Q: Which residue stands out at this site on bacterial holo-[acyl-carrier-protein] synthase?

A: A tryptophan in one of the target's loops, where the starting nanobody's CDR2, CDR3 and framework all meet.

Q: The target sequence is: MIIAIGIDLIEISRIEEVFSRQGERFARRVFTDAEVEYCEARASRFASYAARFAAKEAAMKALGTGWADGIAWRDIEVVRDERGTPSLELRGRALARLAEVGASKAHLSLTHSNDLAMAQVILEA

The starting nanobody, numbered sequentially along its chain, is: DVQLVESGGGSVQAGGSLRLSCAASGKTSSLKGMGWFRQAPGKEREGVAAGERSSGRTYYADSVKGRFTVSLDNAENTVYLQMNSLKPEDTALYYCAAATYVYTRPYDDLLYKYWGQGTQVTVSS

Here is the predicted structure of the unmutated complex.
């Protein structure tokens, strides 16, 4: 049963602008070490970062979180499954919130084209 | 190219009220949201309250819910923070901030592009 859906669209250049202002501080707060390692190895590193940021935003929308939910950006990680397909791993407060809304799985799809990155998250019971 | 100027800070006894103002000037049409942050000595800067310009939606930290009210005056490009029932732990330097994009985490200071100088609020017991 579908519990909720979240989608996010973001400009890759917007993510690049945040990196130029905040540098490593942004990376450390938002992305896991594994995510940074993966993105820095890509030719289109900002597209990879933007897609992962969009994934975290889409997940937050699907979870329906408020201001003080205690969910850290890093609690929502984009990982790769056995086939190399991007998927979500939720930890800590994000995982607890998933159970609170009555879901057991979070599904992810990513894409990017030109200056746009998009992610969709579906929560399933 | 956007300047933010805070005012209204000062000293007050516990239980008292203050109203902060933040006037934006310059290329204000690009702004999508405005918010208030605070930093007490020896502590990290934290989000207090925020508002989205187009939707009018507002957000509050749990520690200030029911006591503080954020409001926006789009005609005057001004955001206000009405602070009631003030406590000594509200003592901090209060900053106005503005963003050109709306994100799911309005309390995350990394995503705000423009910042004011800060106005001191001191609450004595």

How do they fit together?

A: None of these binders has been made or assayed, so structures and outcomes alike are predictions. Besides that tryptophan, W67, the binder's CDR3 covers the target's hydrophobic F26, F53, M60 and W73, its acidic E57, and several arginines. Each round starts from the best design so far, called the reference.

Q: Do Y101K and Y107T together improve binding?

A: No, predicted binding is about the same. Binder Y101 lies against target R14 and hydrogen-bonds to the L9 backbone. The lysine instead forms salt bridges with target D8 and E57, but sits near the positive K61. Binder T107 loses the tyrosine's hold on target W67, so gains and losses may cancel.

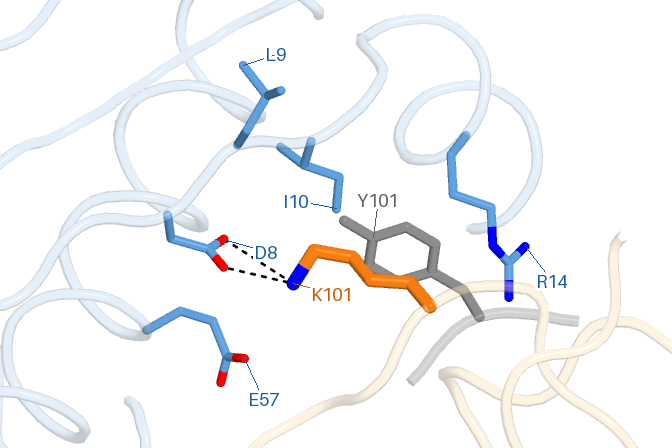
Y101K near target D8, L9, R14 and E57, with the old side chain gray, the new one orange and target residues blue. Each close-up shows one of several predicted models, with close polar atoms joined by dashes; the description keeps to bonds found in a majority of the models.

Q: Does the Y107I, D108P variant retain less affinity than the reference?

A: Yes, it is predicted to retain less. Binder position 107 trades target W67 for W73, while proline gives up the aspartate's salt bridge to target R29 and hydrogen bond to W73. Binder D109 also loses R29, so weaker charge pairing is a plausible cause.

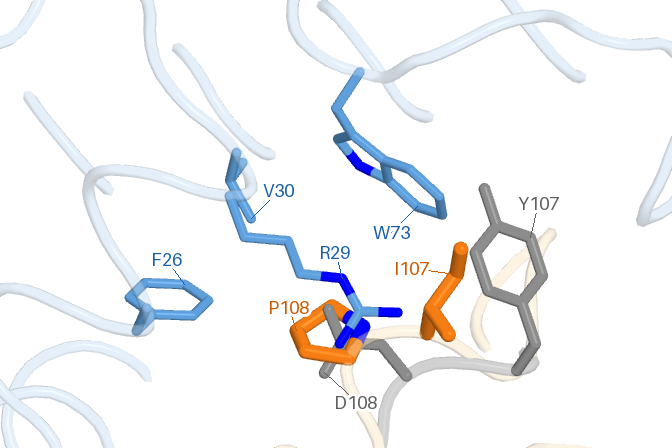
Y107I and D108P near target R29 and W73, with the old binder laid onto the new pose.

Q: Do Y101F, T104G, Y112N and K113R cost any binding?

A: Yes, some predicted binding is lost, and there is no reliable pose to inspect. Glycine removes the binder T104 side chain, which hydrogen-bonds to target E57 and rests against M60 and K61. That may matter, but the four changes cannot be separated.

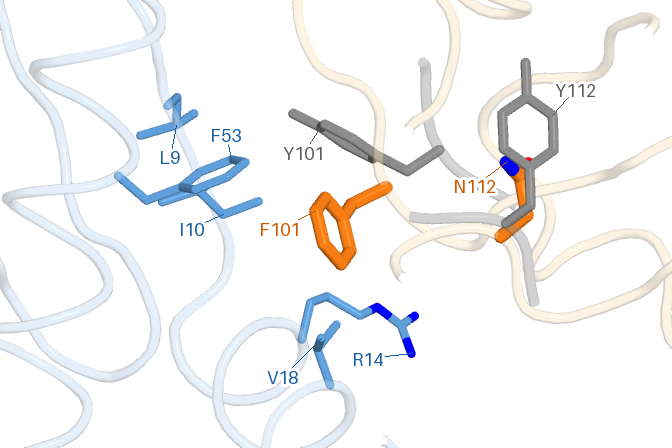
Y101F and Y112N, with target I10, R14, V18 and F53.

Q: Is binding preserved, improved or reduced after R105F, D109Y, L110D and K113V?

A: Greatly reduced in the prediction, with the binder's placement uncertain. In the reference, binder D109 pairs with target R25 and R29, and binder L110 nestles against target F26. Removing that paired charge and putting another into a greasy contact could both do harm.

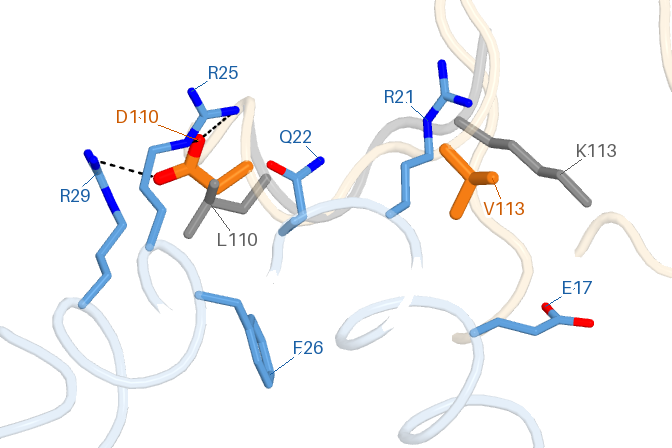
L110D and K113V, with target R21, R25, F26 and R29.

Q: Does Y103F help or hurt?

A: Neither, as modelled. The ring still lies against target F53 and now meets E57, while binder Y107 loses its hydrogen bond to target W67. The hydroxyl at 103 appears dispensable.

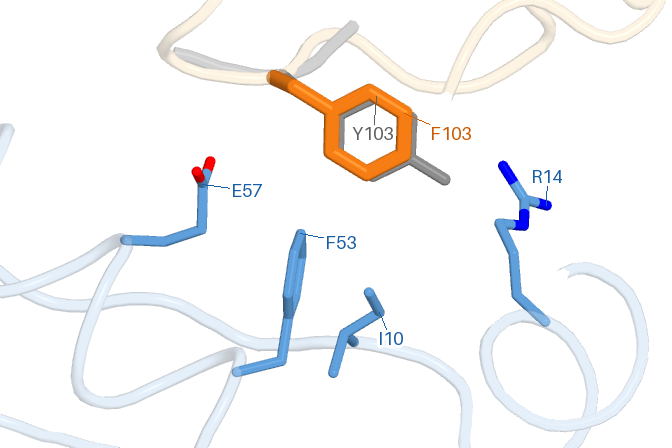
Y103F beside target F53 and E57.

Q: Do T104V and R105K make the binder less effective?

A: Yes, predicted binding is far weaker, and no dependable pose emerges. Valine keeps threonine's shape but lacks the hydroxyl that bonds to target E57. Lysine may not reproduce arginine's fit against target M60 and W73 or its bond to the I71 backbone. Either could be responsible.

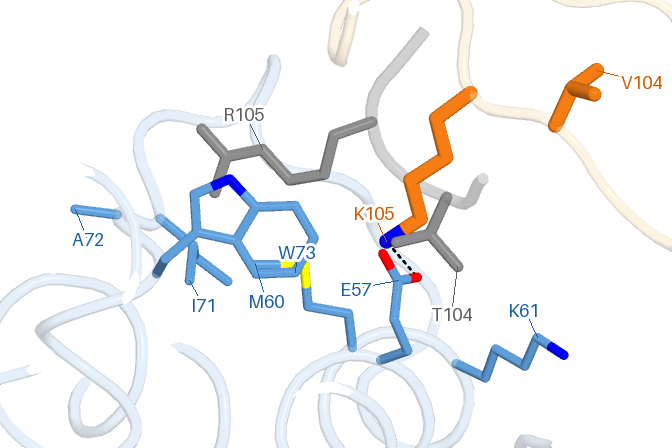
T104V and R105K, with target E57, M60, I71 and W73.

Q: Are R105N and Y107F an improvement?

A: No, computed binding is roughly unchanged. Binder N105 leaves target M60 and I71 but touches W67 and W73. Binder F107 stays against target W67 without the hydrogen bond, and binder T104 gains a backbone bond to that tryptophan, perhaps compensating.

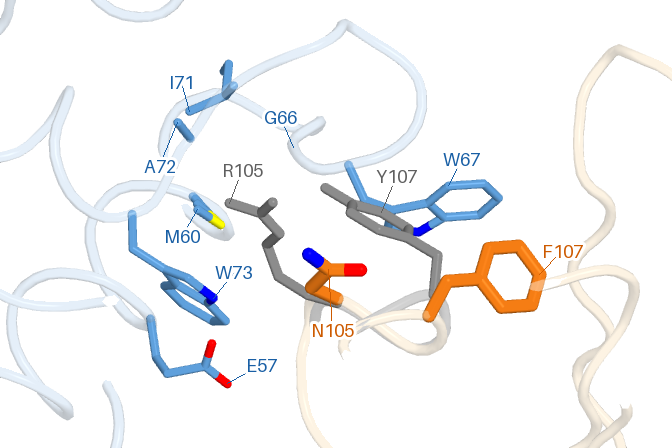
R105N and Y107F, with target M60, W67, I71 and W73.

Q: Does L110Y leave less affinity than the reference has?

A: Yes, predicted affinity falls. Tyrosine keeps leucine's contacts with target Q22, F26 and R29, exchanges R25 for V30, and adds hydrogen bonds to R21 and W73. However, binder D108 loses its salt bridge to target R29, suggesting that the larger ring disturbs its neighbours.

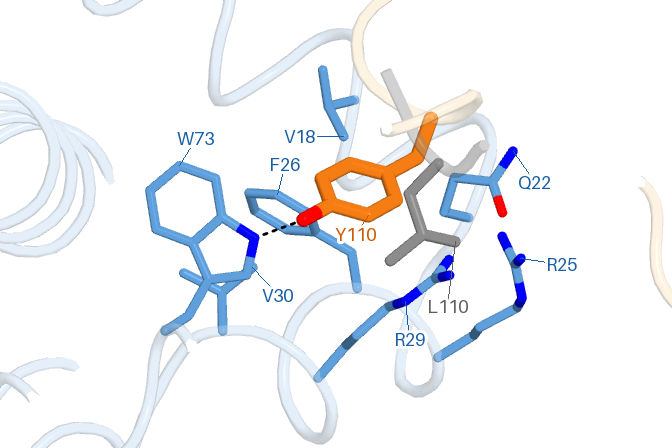
L110Y among target Q22, F26, R29, V30 and W73.

Q: Is there a cost to Y101F, Y103N, L111P and K113P?

A: Yes, a large predicted loss, without a trustworthy pose. In the reference, binder Y103, L111 and K113 lean on target F53, F26 and R21 respectively. Losing a ring could matter, and two prolines might distort CDR3.

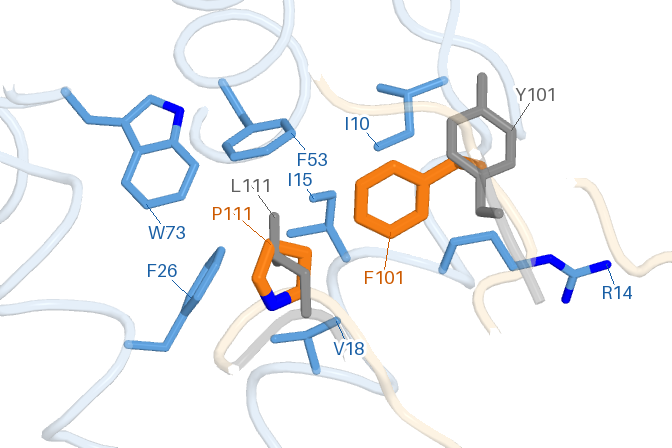
Y101F and L111P, with target R14, F26 and F53.

Q: Do Y107L and L110I preserve, improve or reduce binding?

A: They improve predicted binding, and both enter the reference. Binder I110 keeps leucine's contacts with target Q22, R25, F26 and R29 and also reaches W73. Binder L107 lets go of target W67, and binder D108 loses its hydrogen bond to target W73. Isoleucine's branching may suit this patch, though neither change is isolated.

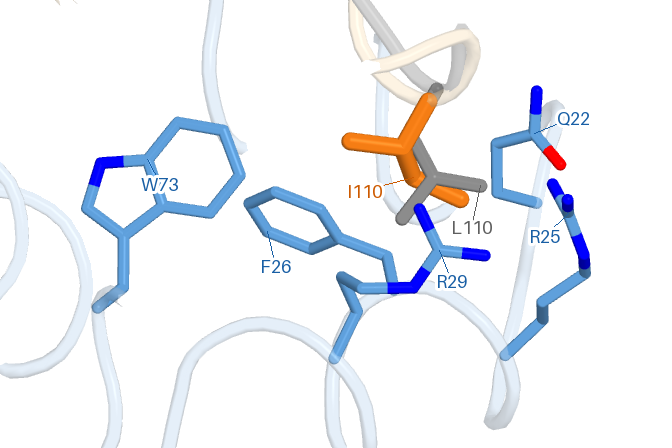
L110I among target Q22, R25, F26, R29 and W73.

Q: Do Y101F, V102Y, Y103F and R105L help or hurt?

A: They help greatly in the prediction, and all four are carried forward. Binder F101 adds target I10 and F53 to its R14 contact. Binder L105 gives up arginine's bond to the target I71 backbone and sits against M60, G66 and W73. Binder position 102, previously without a steady partner, just grazes target E57, while binder F103 loosens against target F53 and E57.

Elsewhere, binder T100 gains hydrogen bonds to target R14, and binder K113 pairs with target E17. Better hydrophobic matching at 101 and 105 is plausible, but the credit belongs to the set.

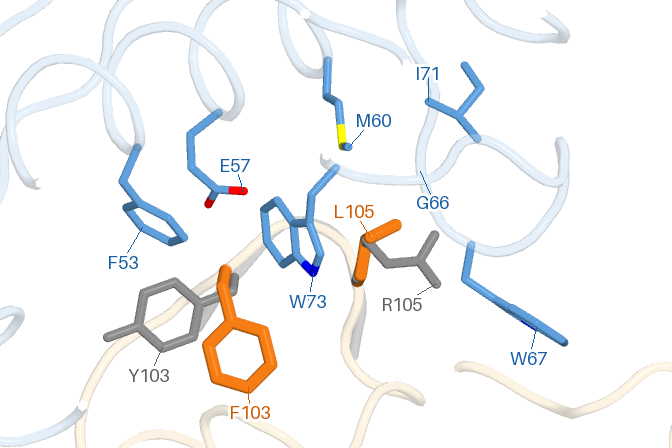
R105L and Y103F, with target F53, M60, G66 and W73.

Q: Do T104A and L105F improve on that?

A: No, they are a large predicted regression. Alanine keeps the backbone bond to target E57 but loses the side-chain bond. Phenylalanine stays on target M60 and W73, swapping G66 for W67, I71 and A72. The missing hydroxyl, the bulky ring or both may be at fault.

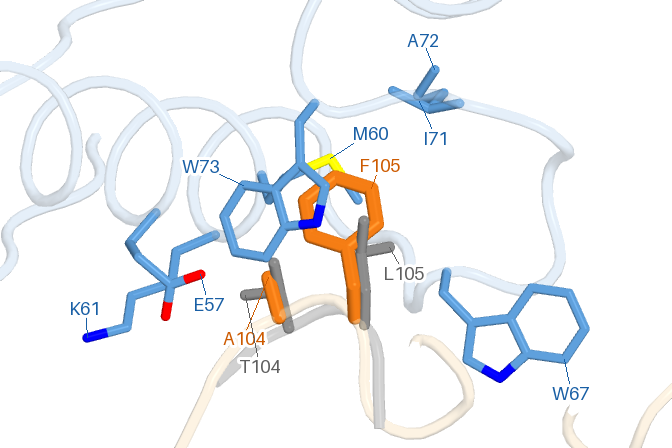
L105F and T104A, with target E57, M60, W67 and W73.

Q: Does L105Y alone retain less affinity?

A: Yes, far less is predicted. Tyrosine keeps target M60 and W73, touches W67 and bonds to the I71 backbone. Yet binder F101, T104 and D108 lose their packing against target F53, M60 and R29 respectively. The ring seems to fit at the expense of the surrounding loop.

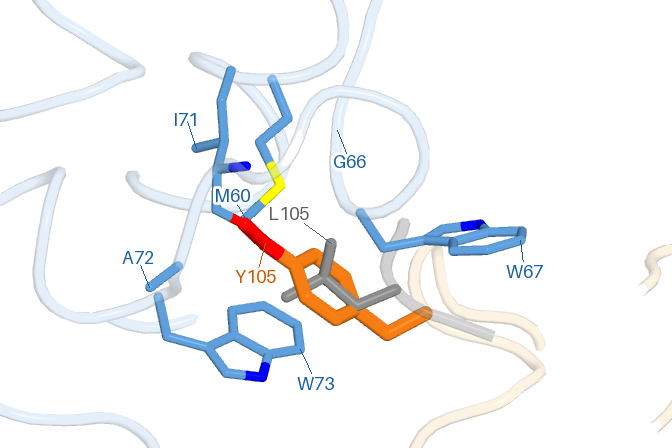
L105Y among target M60, W67, I71 and W73.

Q: Do T100L, L105R, D108W and Y112N cost anything?

A: Yes, predicted binding drops sharply, and the pose shifts. Binder R105 bonds to the target backbone at G66, W67 and I71. However, binder L100 loses the side-chain bond to target R14, binder W108 the salt bridge to target R29, and binder N112 the backbone bond to target R21. Those losses may outweigh the new bonds.

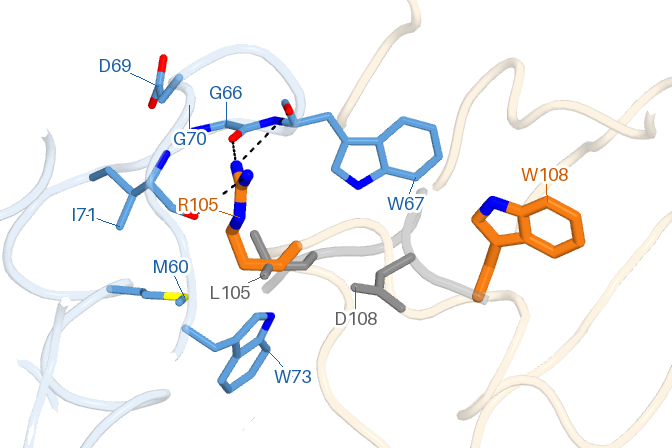
L105R and D108W, with target M60, G66, W67, I71 and W73.

Q: Does G33L render the binder less effective?

A: No, it is predicted to bind better, and the change joins the reference. Neither glycine nor leucine at this CDR1 position steadily touches the target, so direct contacts do not explain it. Binder F103, D108 and I110 all gain packing against target W73, so leucine might support CDR3's shape.

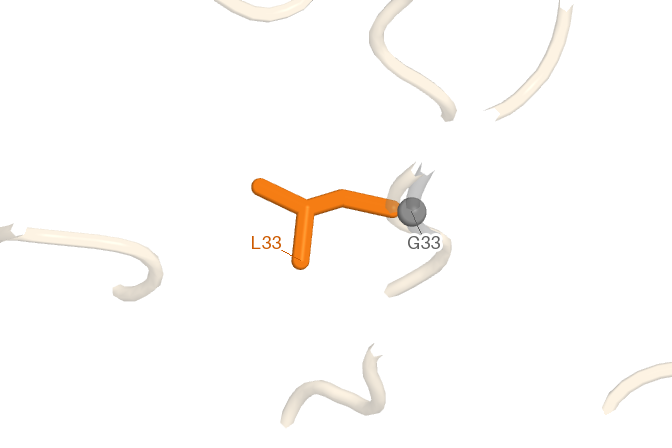
G33L, with no target residue close enough to be drawn.

Q: Do T100I, L105N, Y112W and K113Y bring an improvement?

A: No, modelled binding is much worse. Binder I100 loses the side-chain bond to target R14, and binder N105 keeps target W67 and W73 but leaves M60, G66 and A72. Binder W112 loses the backbone bond to target R21. Binder Y113 makes one instead, but forfeits the salt bridge to target E17. No single loss can be blamed.

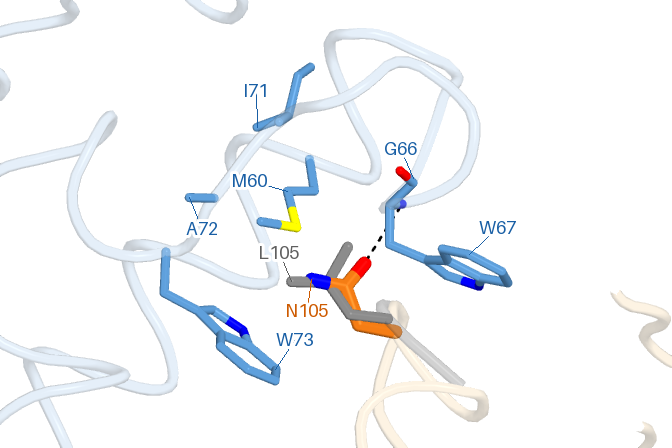
L105N among target M60, G66, W67, A72 and W73.

Q: Which design is best overall?

A: The one carrying G33L, Y101F, V102Y, Y103F, R105L, Y107L and L110I, which is predicted to bind far better than the start. Its sequence is: DVQLVESGGGSVQAGGSLRLSCAASGKTSSLKLMGWFRQAPGKEREGVAAGERSSGRTYYADSVKGRFTVSLDNAENTVYLQMNSLKPEDTALYYCAAATFYFTLPLDDILYKYWGQGTQVTVSS

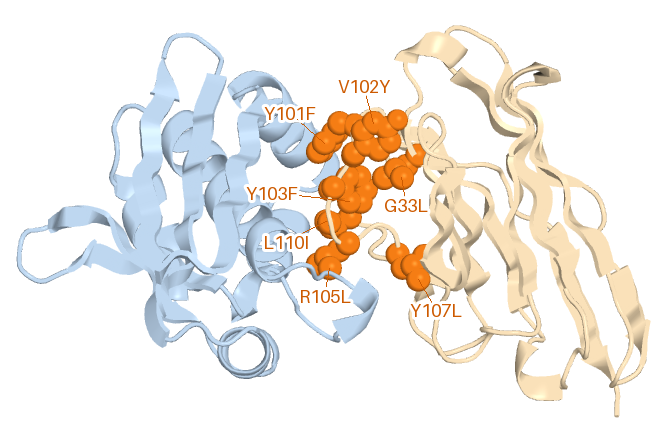
The final complex, with the target pale blue, the binder pale orange and side chains that differ from the start as orange spheres.

Q: What does this target want from a binder?

A: The predictions favor a CDR3 with well-fitted hydrophobic side chains between polar anchors. The best design puts phenylalanine at 101 against target I10 and F53, leucine at 105 against target M60, W67 and W73, and isoleucine at 110 against target F26 and W73, though each arrives alongside other changes. Binder L111 extends that patch, while binder Y59, P106 and L107 cover target W67. Leucine at 33 appears to help indirectly.

The favored anchors are threonines at 100 and 104 for target R14 and E57, aspartates at 108 and 109 for the target's R25 and R29 patch, and lysine at 113 for target E17. Every variant replacing one of them fares worse, although always with other changes present. Tyrosine hydroxyls at 103 and 107 seem optional.

The predictions argue against tyrosine at 105 or 110 and, less directly, against phenylalanine at 105 or new prolines in CDR3. They favor side chains that fit while leaving their neighbours' contacts intact.